The target is Immunity protein 42 from Flavobacteriaceae.

Target sequence: MIVGNKKSFAVEFTQSESNPKMGYGKVWIQNEFYGTKEDLIYFQGYLISLLDELINTKEIDFEFEKLSDSELFECFENKPNRDDYLIRGATFTDDFIAYGFEKNGDVNLIWKIRNDKEILFSDLIDYETEIKFCHTEKLEIENIKSELQEKNSL

Starting binder: GRRRRRRRRRLRDLLRFARNPIGEIRLFAADPDASDEDKAEFAARKLPLLLRRVRRVRARLREDR

In silico complex, binder last:
């Protein structure tokens, strides 16, 4: 099932038949997906919690506004106390390193897949290794979160 | 230089590890509608992923020696 638009922001998920509070899910931002649909998750603590984390990203500090995407990723990776922008996620996003921030009412996400030998999920085996930089309106994430909780009982 | 950046990266990875497992367990354990059987099955499914996370942190620490 897909709620939203993959070209801007969407949640793709499948509820377990035995327990609809559990299942599989990932997010889409500008036709890029973040997370794996092969990890069994508790939707409220994993998927909804991720949406809350994205909604609550901090506004980017002035000193970073002029940097390119790759410069931002390297800056966040190498600066002390970059926890302010770190996207924590959960086990279904644990194959990625991700940073998020707000700029001009948009939520921005910069991520890459981890370069190690422990890919456990088949939907990530061929995932591109380049840094991804995507953004979407905060209001769109909020509306999709509300729809998931009200109409899909997540 | 590089040694300082490697130490800070290791610390960030350890902090991320410690925060994620606790949050995942606490949220599901607090669900009044989940049976004890559901909670046990969920924990069993998550154990390999948590062990993988420990291995990733240990590998990172070895690389940064």
């Amino acid at each position: 099932m897909i709620v939203g638009n993959k070209k801007s922001f969407a949640v793709e998920f499948t509820q377990s038949e035995s327990n609809p509070k559990m299942g599989y899910g990932k997010v889409w931002i500008q036709n890029e997906f973040y997370g794996t649909k092969e990890d069994l998750i508790y939707f409220q603590g994993y998927l909804i919690s991720l949406l809350d984390e994205l909604i609550n990203t901090k506004e980017i500090d002035f000193e970073f506004e002029k940097l390119s995407d790759s410069e931002l990723f390297e800056c966040f990776e190498n600066k002390p106390n970059r926890d302010d922008y770190l996207i924590r996620g959960a086990t279904f996003t644990d194959d990625f390193i991700a940073y998020g921030f707000e700029k001009n009412g948009d939520v921005n996400l910069i991520w890459k897949i981890r370069n190690d030998k422990e890919i456990l999920f088949s939907d990530l085996i061929d995932y591109e290794t380049e840094i991804k930089f995507c953004h979407t309106e905060k209001l769109e994430i909020e509306n999709i979160k509300s729809e998931l909780q009200e109409k899909n009982s997540l | 230089g590089r040694r300082r950046r490697r130490r800070r990266r290791r610390l960030r990875d350890l902090l991320r590890f410690a925060r994620n497992p606790i949050g995942e367990i606490r949220l599901f354990a607090a669900d009044p509608d989940a049976s004890d059987e559901d909670k046990a099955e969920f924990a069993a499914r998550k154990l390999p992923l948590l062990l993988r996370r420990v291995r990733r942190v240990r590998a990172r620490l070895r690389e940064d020696r």

All structures here, and all verdicts on whether a swap helps binding, come from computation rather than measurement.

## Step 1: F28L, R45K

Problem: What happens when F28L shrinks a side chain in the binder's first helix and R45K exchanges positive residues in its second?

Solution: The variant ranks level with the template, the best design so far, which remains the starting binder. Neither has a reliable placement on the target.

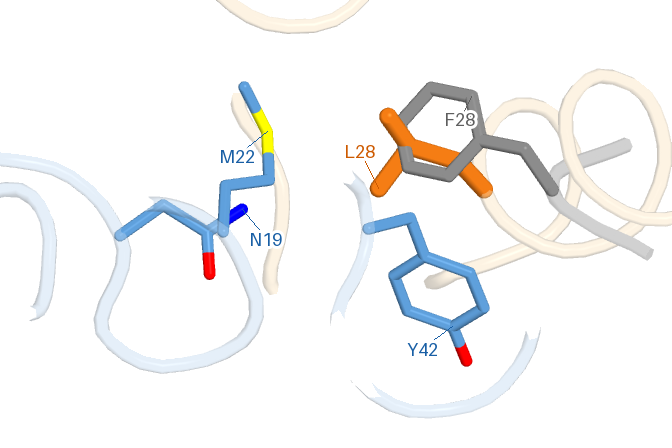
F28L near target Asn19, Met22 and Tyr42, with the old side chain gray, the new one orange and target residues blue. Only one of the repeated predictions is pictured each time, with dashes for its possible hydrogen bonds; the text goes by what most predictions agree on, which may be fewer bonds.

## Step 2: L15I, K46F

Problem: What about L15I, which moves a branch point, with K46F, which replaces a charge with a ring?

Solution: The pair ranks lower and is dropped. Both poses are uncertain, so contacts cannot say why.

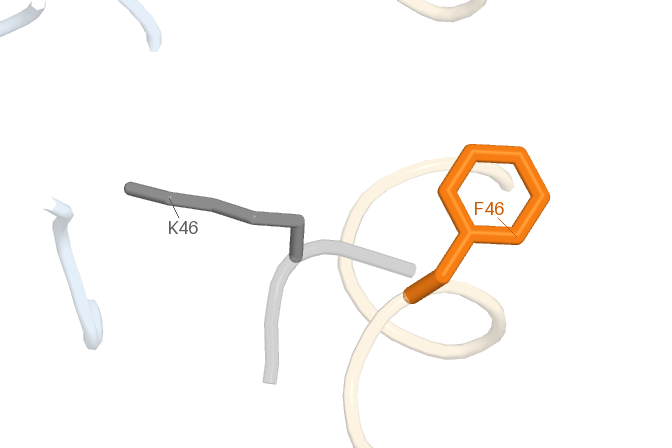
K46F, with the old binder overlaid on the new pose and no target residue nearby.

## Step 3: D31N, R55A

Problem: Does removing two charges, through D31N in the loop and R55A in the second helix, matter?

Solution: The prediction hardly moves, and the template stays. Binder Asn31 only grazes target Tyr42, while Ala55 finds no lasting partner.

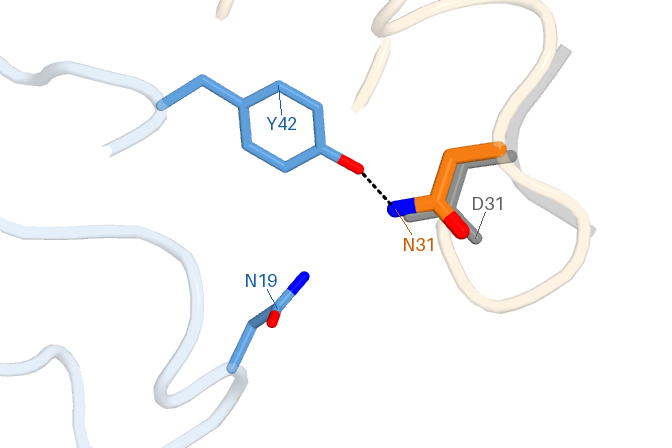
D31N near target Asn19 and Tyr42, with the old binder overlaid on the new pose.

## Step 4: L27D, F42Y

Problem: How does the binder take L27D and F42Y, which both add polarity?

Solution: It performs much like the template in silico and still docks uncertainly. Neither swap is kept.

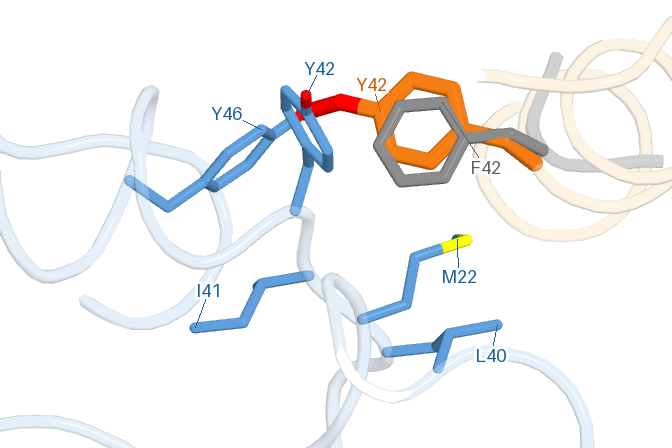
F42Y near target Leu40, Ile41 and Tyr42.

## Step 5: E24M, L27S

Problem: What if E24M and L27S make one first-helix position greasier and another more polar?

Solution: The ranking is essentially unchanged and the pose unresolved, so the template stands.

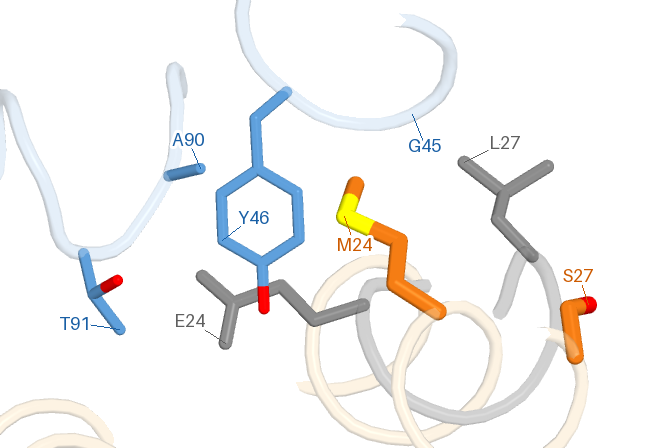
E24M and L27S near target Tyr46, Ala90 and Thr91.

## Step 6: E24F, R52L

Problem: E24F and R52L replace a charge on each helix with a hydrophobic group. What follows?

Solution: The result is a predicted tie, with no trustworthy interface to interpret. Both swaps are set aside.

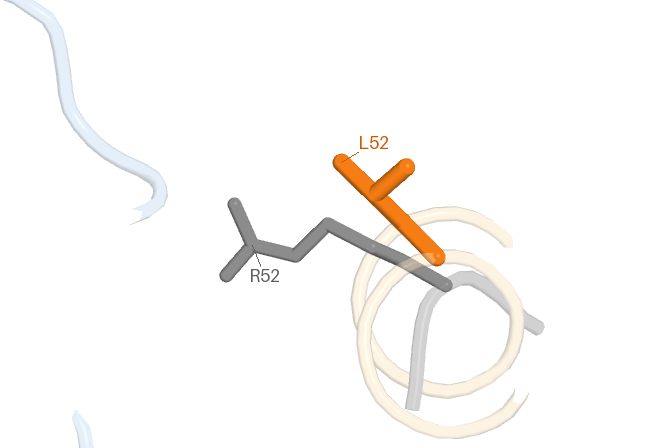
R52L, with the old binder overlaid on the new pose and no target residue in range.

## Step 7: E24Q, F28L

Problem: How does F28L fare alongside E24Q, which turns an acid into an amide?

Solution: It comes out about even, and the template remains. No replacement tried for binder Glu24 has settled the pose.

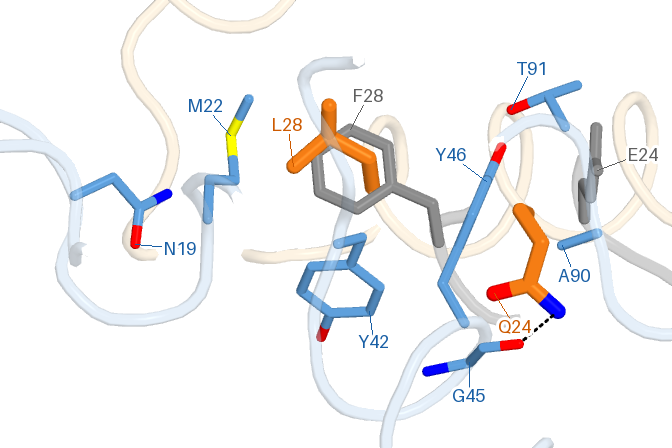
E24Q and F28L near target Met22, Tyr42, Tyr46 and Thr91.

## Step 8: D31Y, R56H

Problem: What do rings bring to the loop and second helix, through D31Y and R56H?

Solution: They leave the ranking about where it was and the docking unclear. The template is retained.

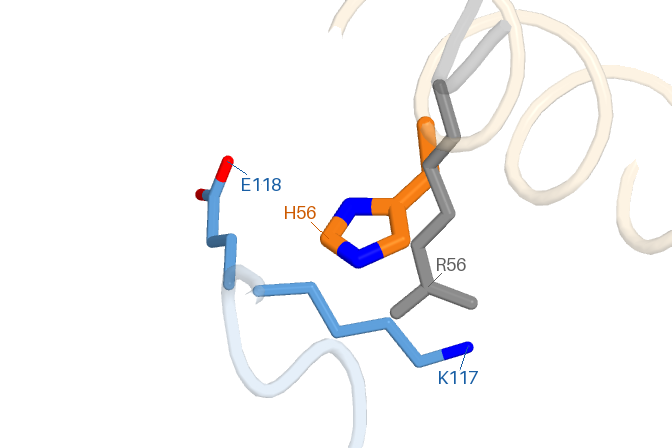
R56H near target Lys117 and Glu118, with the old binder overlaid on the new pose.

## Step 9: R19V, R56K

Problem: Suppose R19V removes one positive charge while R56K preserves another. What then?

Solution: The variant neither gains nor loses appreciably in the prediction. Its placement stays doubtful, and it is not adopted.

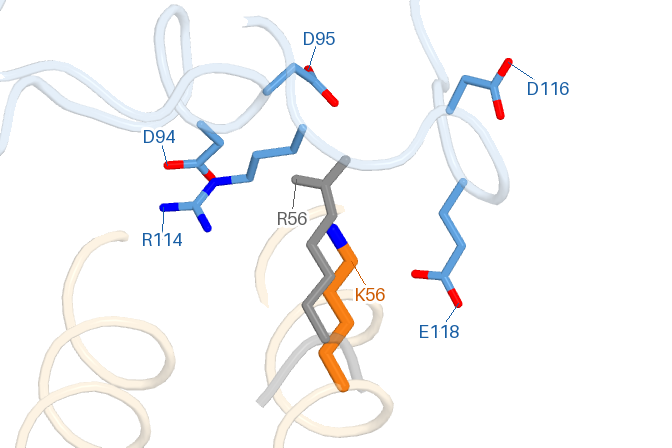
R56K near target Asp94, Asp95 and Asp116.

## Step 10: F17V, G23R

Problem: In the first helix, F17V trims a ring and G23R adds a long side chain. How does the design respond?

Solution: It ranks higher and becomes the template. A credible pose appears, with binder Val17 resting against target Asp94 and binder Arg23 making a backbone hydrogen bond to target Tyr46. Valine may fit more easily than phenylalanine, and replacing glycine may steady the helix, but the two effects cannot be separated.

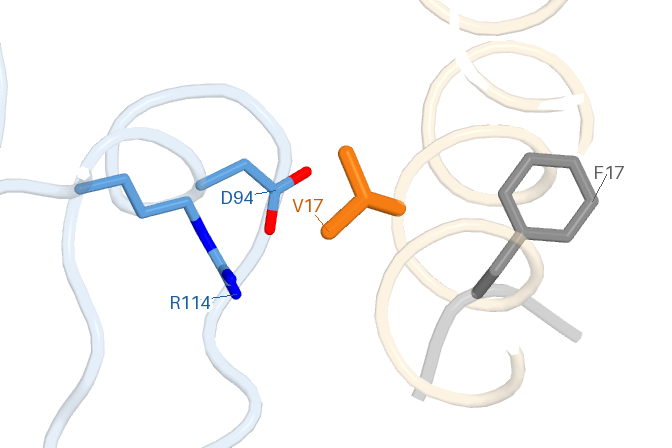
F17V near target Asp94 and Arg114.

## Step 11: D33N, K46D

Problem: What comes of neutralizing a loop acid with D33N and reversing a second-helix charge with K46D?

Solution: The pair is predicted to destabilize the complex severely and is discarded. In the template, binder Asp33 forms a salt bridge with target Lys21, while binder Lys46 bridges to target Asp39 and hydrogen-bonds to Thr91 and the Leu40 backbone. The variant has no dependable pose, plausibly because both charge pairs vanish and the new aspartate would repel Asp39.

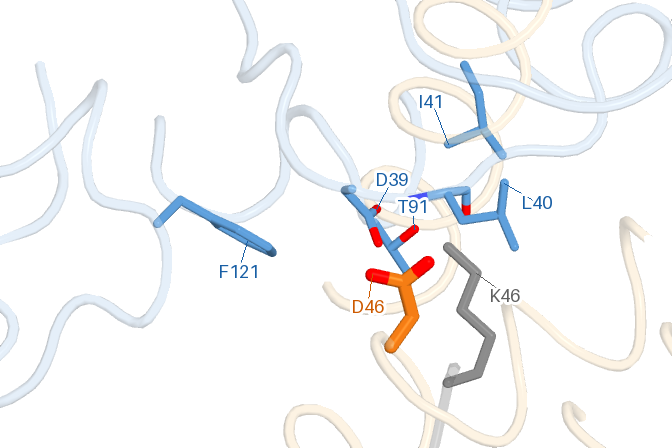
K46D near target Asp39, Leu40 and Thr91, with the variant overlaid on the earlier pose.

## Step 12: R16E, E41V

Problem: What if R16E reverses a first-helix charge and E41V removes one from the second?

Solution: The variant underperforms in silico, so the template stays. Binder Arg16 pairs with target Asp94 despite the like charges of target Arg88 and Arg114 nearby. Glu16 pairs with Arg88 instead, and binder Val17 and Asn20 also lose hold of Asp94, though binder Arg52 gains bridges to Asp94 and Asp95. Binder position 41 is marginal either way. Relieving repulsion may not repay disturbing the first helix's grip.

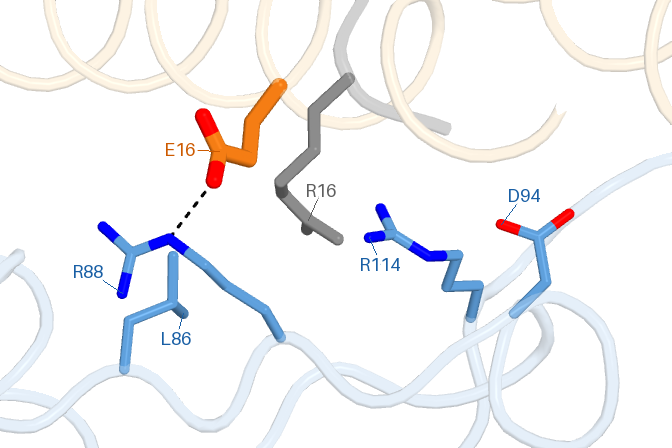
R16E near target Arg88, Asp94 and Arg114.

## Step 13: D38E, E41R

Problem: In the second helix, D38E lengthens an acid and E41R flips a charge. What is the effect?

Solution: The design comes out behind in the prediction and is dropped. Binder Asp38 packs against and hydrogen-bonds to target Asn19, whereas binder Glu41 only brushes target Ser18 and Met22. With the swaps, the pose becomes uncertain. The Asn19 bond may need a short acid, although the new arginine could also be responsible.

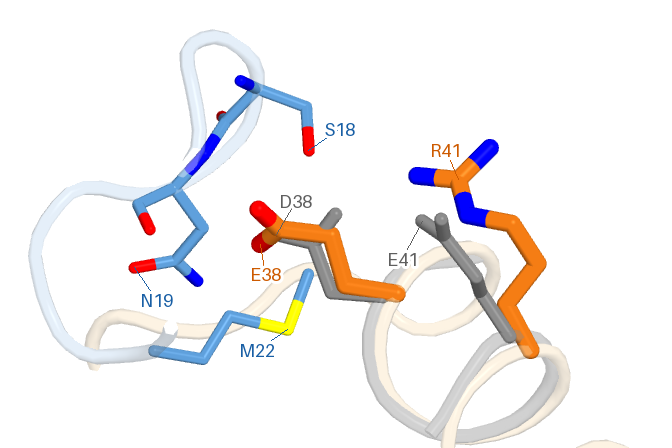
D38E and E41R near target Ser18, Asn19 and Met22, with the variant overlaid on the earlier pose.

## Step 14: P21V, R23A

Problem: How do P21V and R23A, which remove a proline and an arginine from the first helix, compare?

Solution: They rank lower and are not kept. Binder Val21 leans on target Thr91 as the proline does, but Ala23 loses the link to target Tyr46. Elsewhere, contacts shift both ways, with binder Asn20 losing its bond to target Asp94. Alanine may be too short here, or proline may help shape the helix.

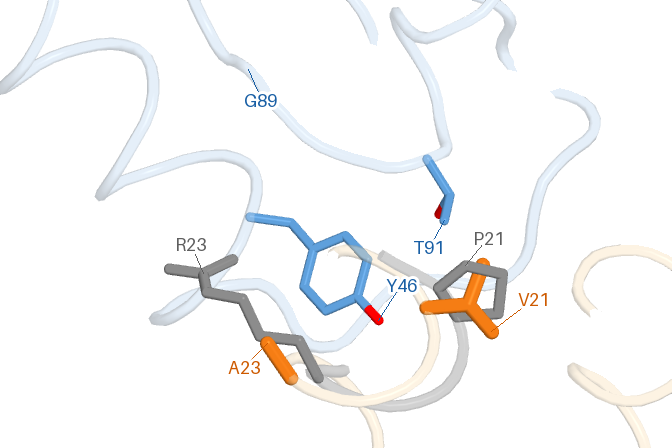
P21V and R23A near target Tyr46, Gly89 and Thr91.

## Step 15: L27D, R56A

Problem: L27D returns, now with R56A shortening a second-helix side chain. What happens?

Solution: The pair is predicted to stabilize the complex greatly, giving a new template. Binder Asp27 keeps leucine's packing against target Tyr42 and Tyr46 and adds a hydrogen bond to Tyr46, whose hydroxyl is a natural partner for an acid. Ala56 gives up a salt bridge to target Asp116, but binder Arg52 gains one to Asp95 and binder Arg53 bonds to the Asp94 backbone. Thinning the arginines may let those remaining settle better. Neither swap is isolated, and L27D's uneventful appearance in step 4 suggests that context matters.

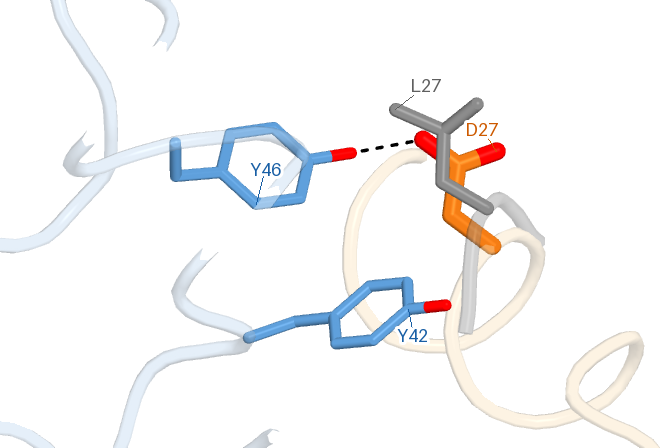
L27D beside target Tyr42 and Tyr46.

## Step 16: N20Y, A30G

Problem: What results when N20Y enlarges one first-helix residue and A30G shrinks another?

Solution: The variant falls far behind in the prediction, and the template holds. Binder Asn20 touches and hydrogen-bonds to target Asp94, whereas Tyr20 lies against target Arg88 and Ala90 and bonds to the Arg88 backbone. Binder Arg53 also loses its bridge to target Asp116. Position 30 has no stable contact in either form, but glycine can loosen a helix without touching the target.

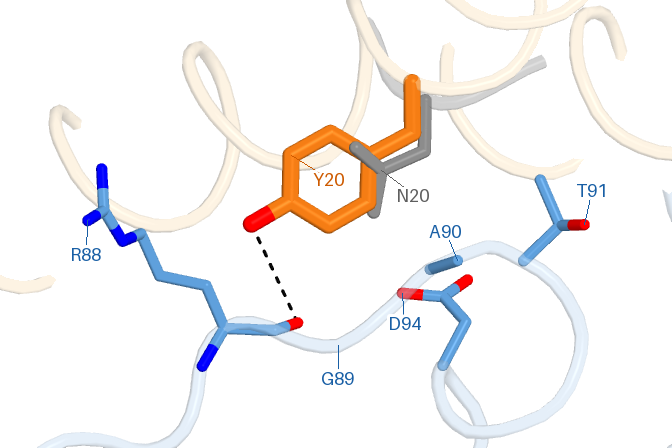
N20Y near target Arg88, Ala90 and Asp94.

## Step 17: R12K, L49M

Problem: Do R12K and L49M, conservative swaps in separate helices, make a difference?

Solution: Yes, they underperform in silico and are left out. Binder Lys12 keeps arginine's salt bridge to target Asp83 and escapes the like charge of Arg82. Binder Met49 retains leucine's packing on target Thr91 and Phe121 and also reaches Leu120. These contacts do not explain the decline.

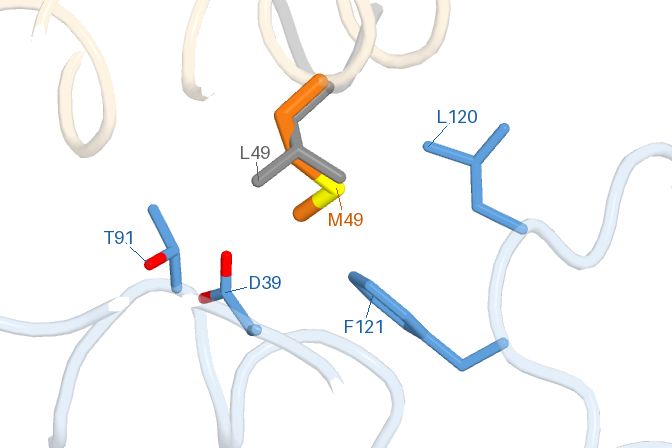
L49M near target Thr91, Leu120 and Phe121.

## Step 18: N20Y, R60Q

Problem: What if N20Y is paired with R60Q, which removes a charge late in the second helix?

Solution: This design comes out ahead in the prediction and becomes the template. Binder Tyr20 again bonds to the target's Arg88 backbone and covers Arg88 and Ala90, but now packs against Asp94 too. Binder Arg23 gains a hydrogen bond to target Tyr46, while position 60 makes no persistent contact before or after. Since tyrosine is accommodated here, A30G is the likelier cause of the drop in step 16, though N20Y is never tested alone.

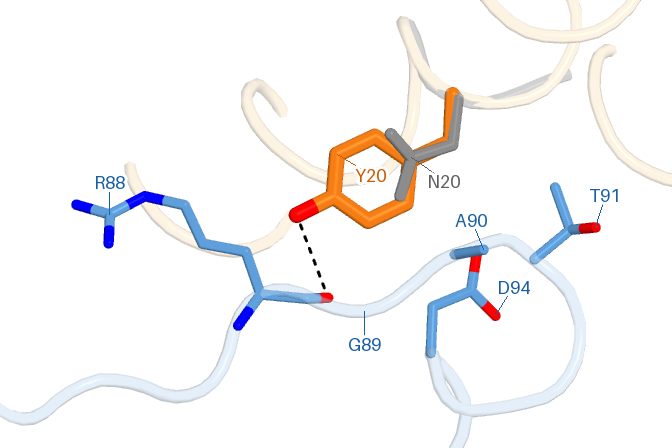
N20Y beside target Arg88, Ala90 and Asp94.

## Step 19: F42Y, R53Q

Problem: In the second helix, F42Y adds a hydroxyl and R53Q removes a charge. Where does this land?

Solution: It ranks about level, so the template is kept. The binder's new Tyr42 still packs on target Leu40 and Tyr42, trading contact with Ile41 for a hydrogen bond to the target's Tyr42 backbone. Binder Gln53 forfeits salt bridges to target Asp94, Asp95 and Asp116, but escapes Arg114's like charge and bonds to Lys117. Gains and losses may cancel.

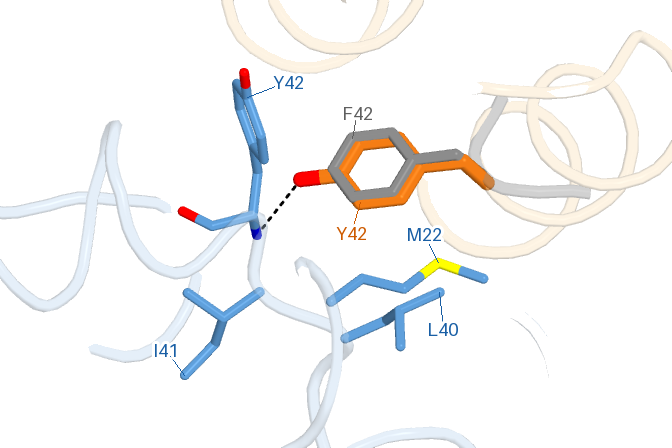
F42Y near target Met22, Leu40, Ile41 and Tyr42.

## What the target asks of a binder

The best design comes from step 18. It carries F17V, N20Y, G23R, L27D, R56A and R60Q, and ranks far above the start.

Final binder: GRRRRRRRRRLRDLLRVARYPIREIRDFAADPDASDEDKAEFAARKLPLLLRRVRAVRAQLREDR

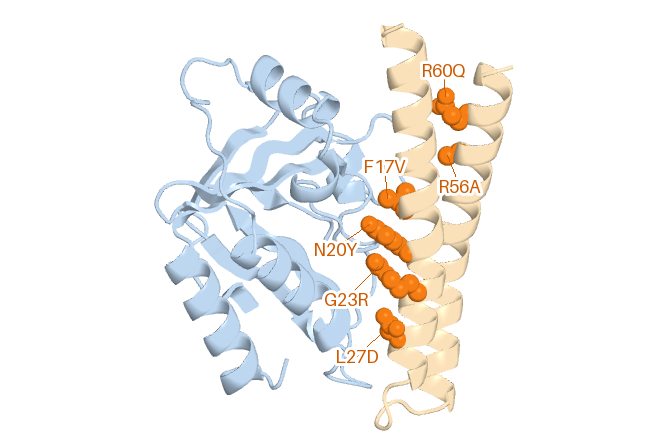
The final complex, with the target pale blue, the binder pale orange and side chains changed from the start as orange spheres.

Although the swaps were all judged in pairs, the predictions favor a consistent pattern. The binder's first helix offers a compact Val17 to target Asp94, an aromatic Tyr20 to Arg88 and Ala90, and hydrogen-bonding Arg23 and Asp27 to Tyr46. Next, binder Asp33 meets target Lys21, and a short acid at 38 meets Asn19.

The second helix presents an aromatic ring at 42 to target Leu40 and Tyr42, a positive Lys46 to Asp39, and Leu49 to Thr91 and Phe121. Binder Arg52 and Arg53 face target Asp94 and Asp95, though position 53 appears to tolerate glutamine, and 56 and 60 need no charge.

The predictions caution against reversing the charges at binder positions 16 and 46, lengthening Asp38, shortening Arg23, or placing glycine at 30.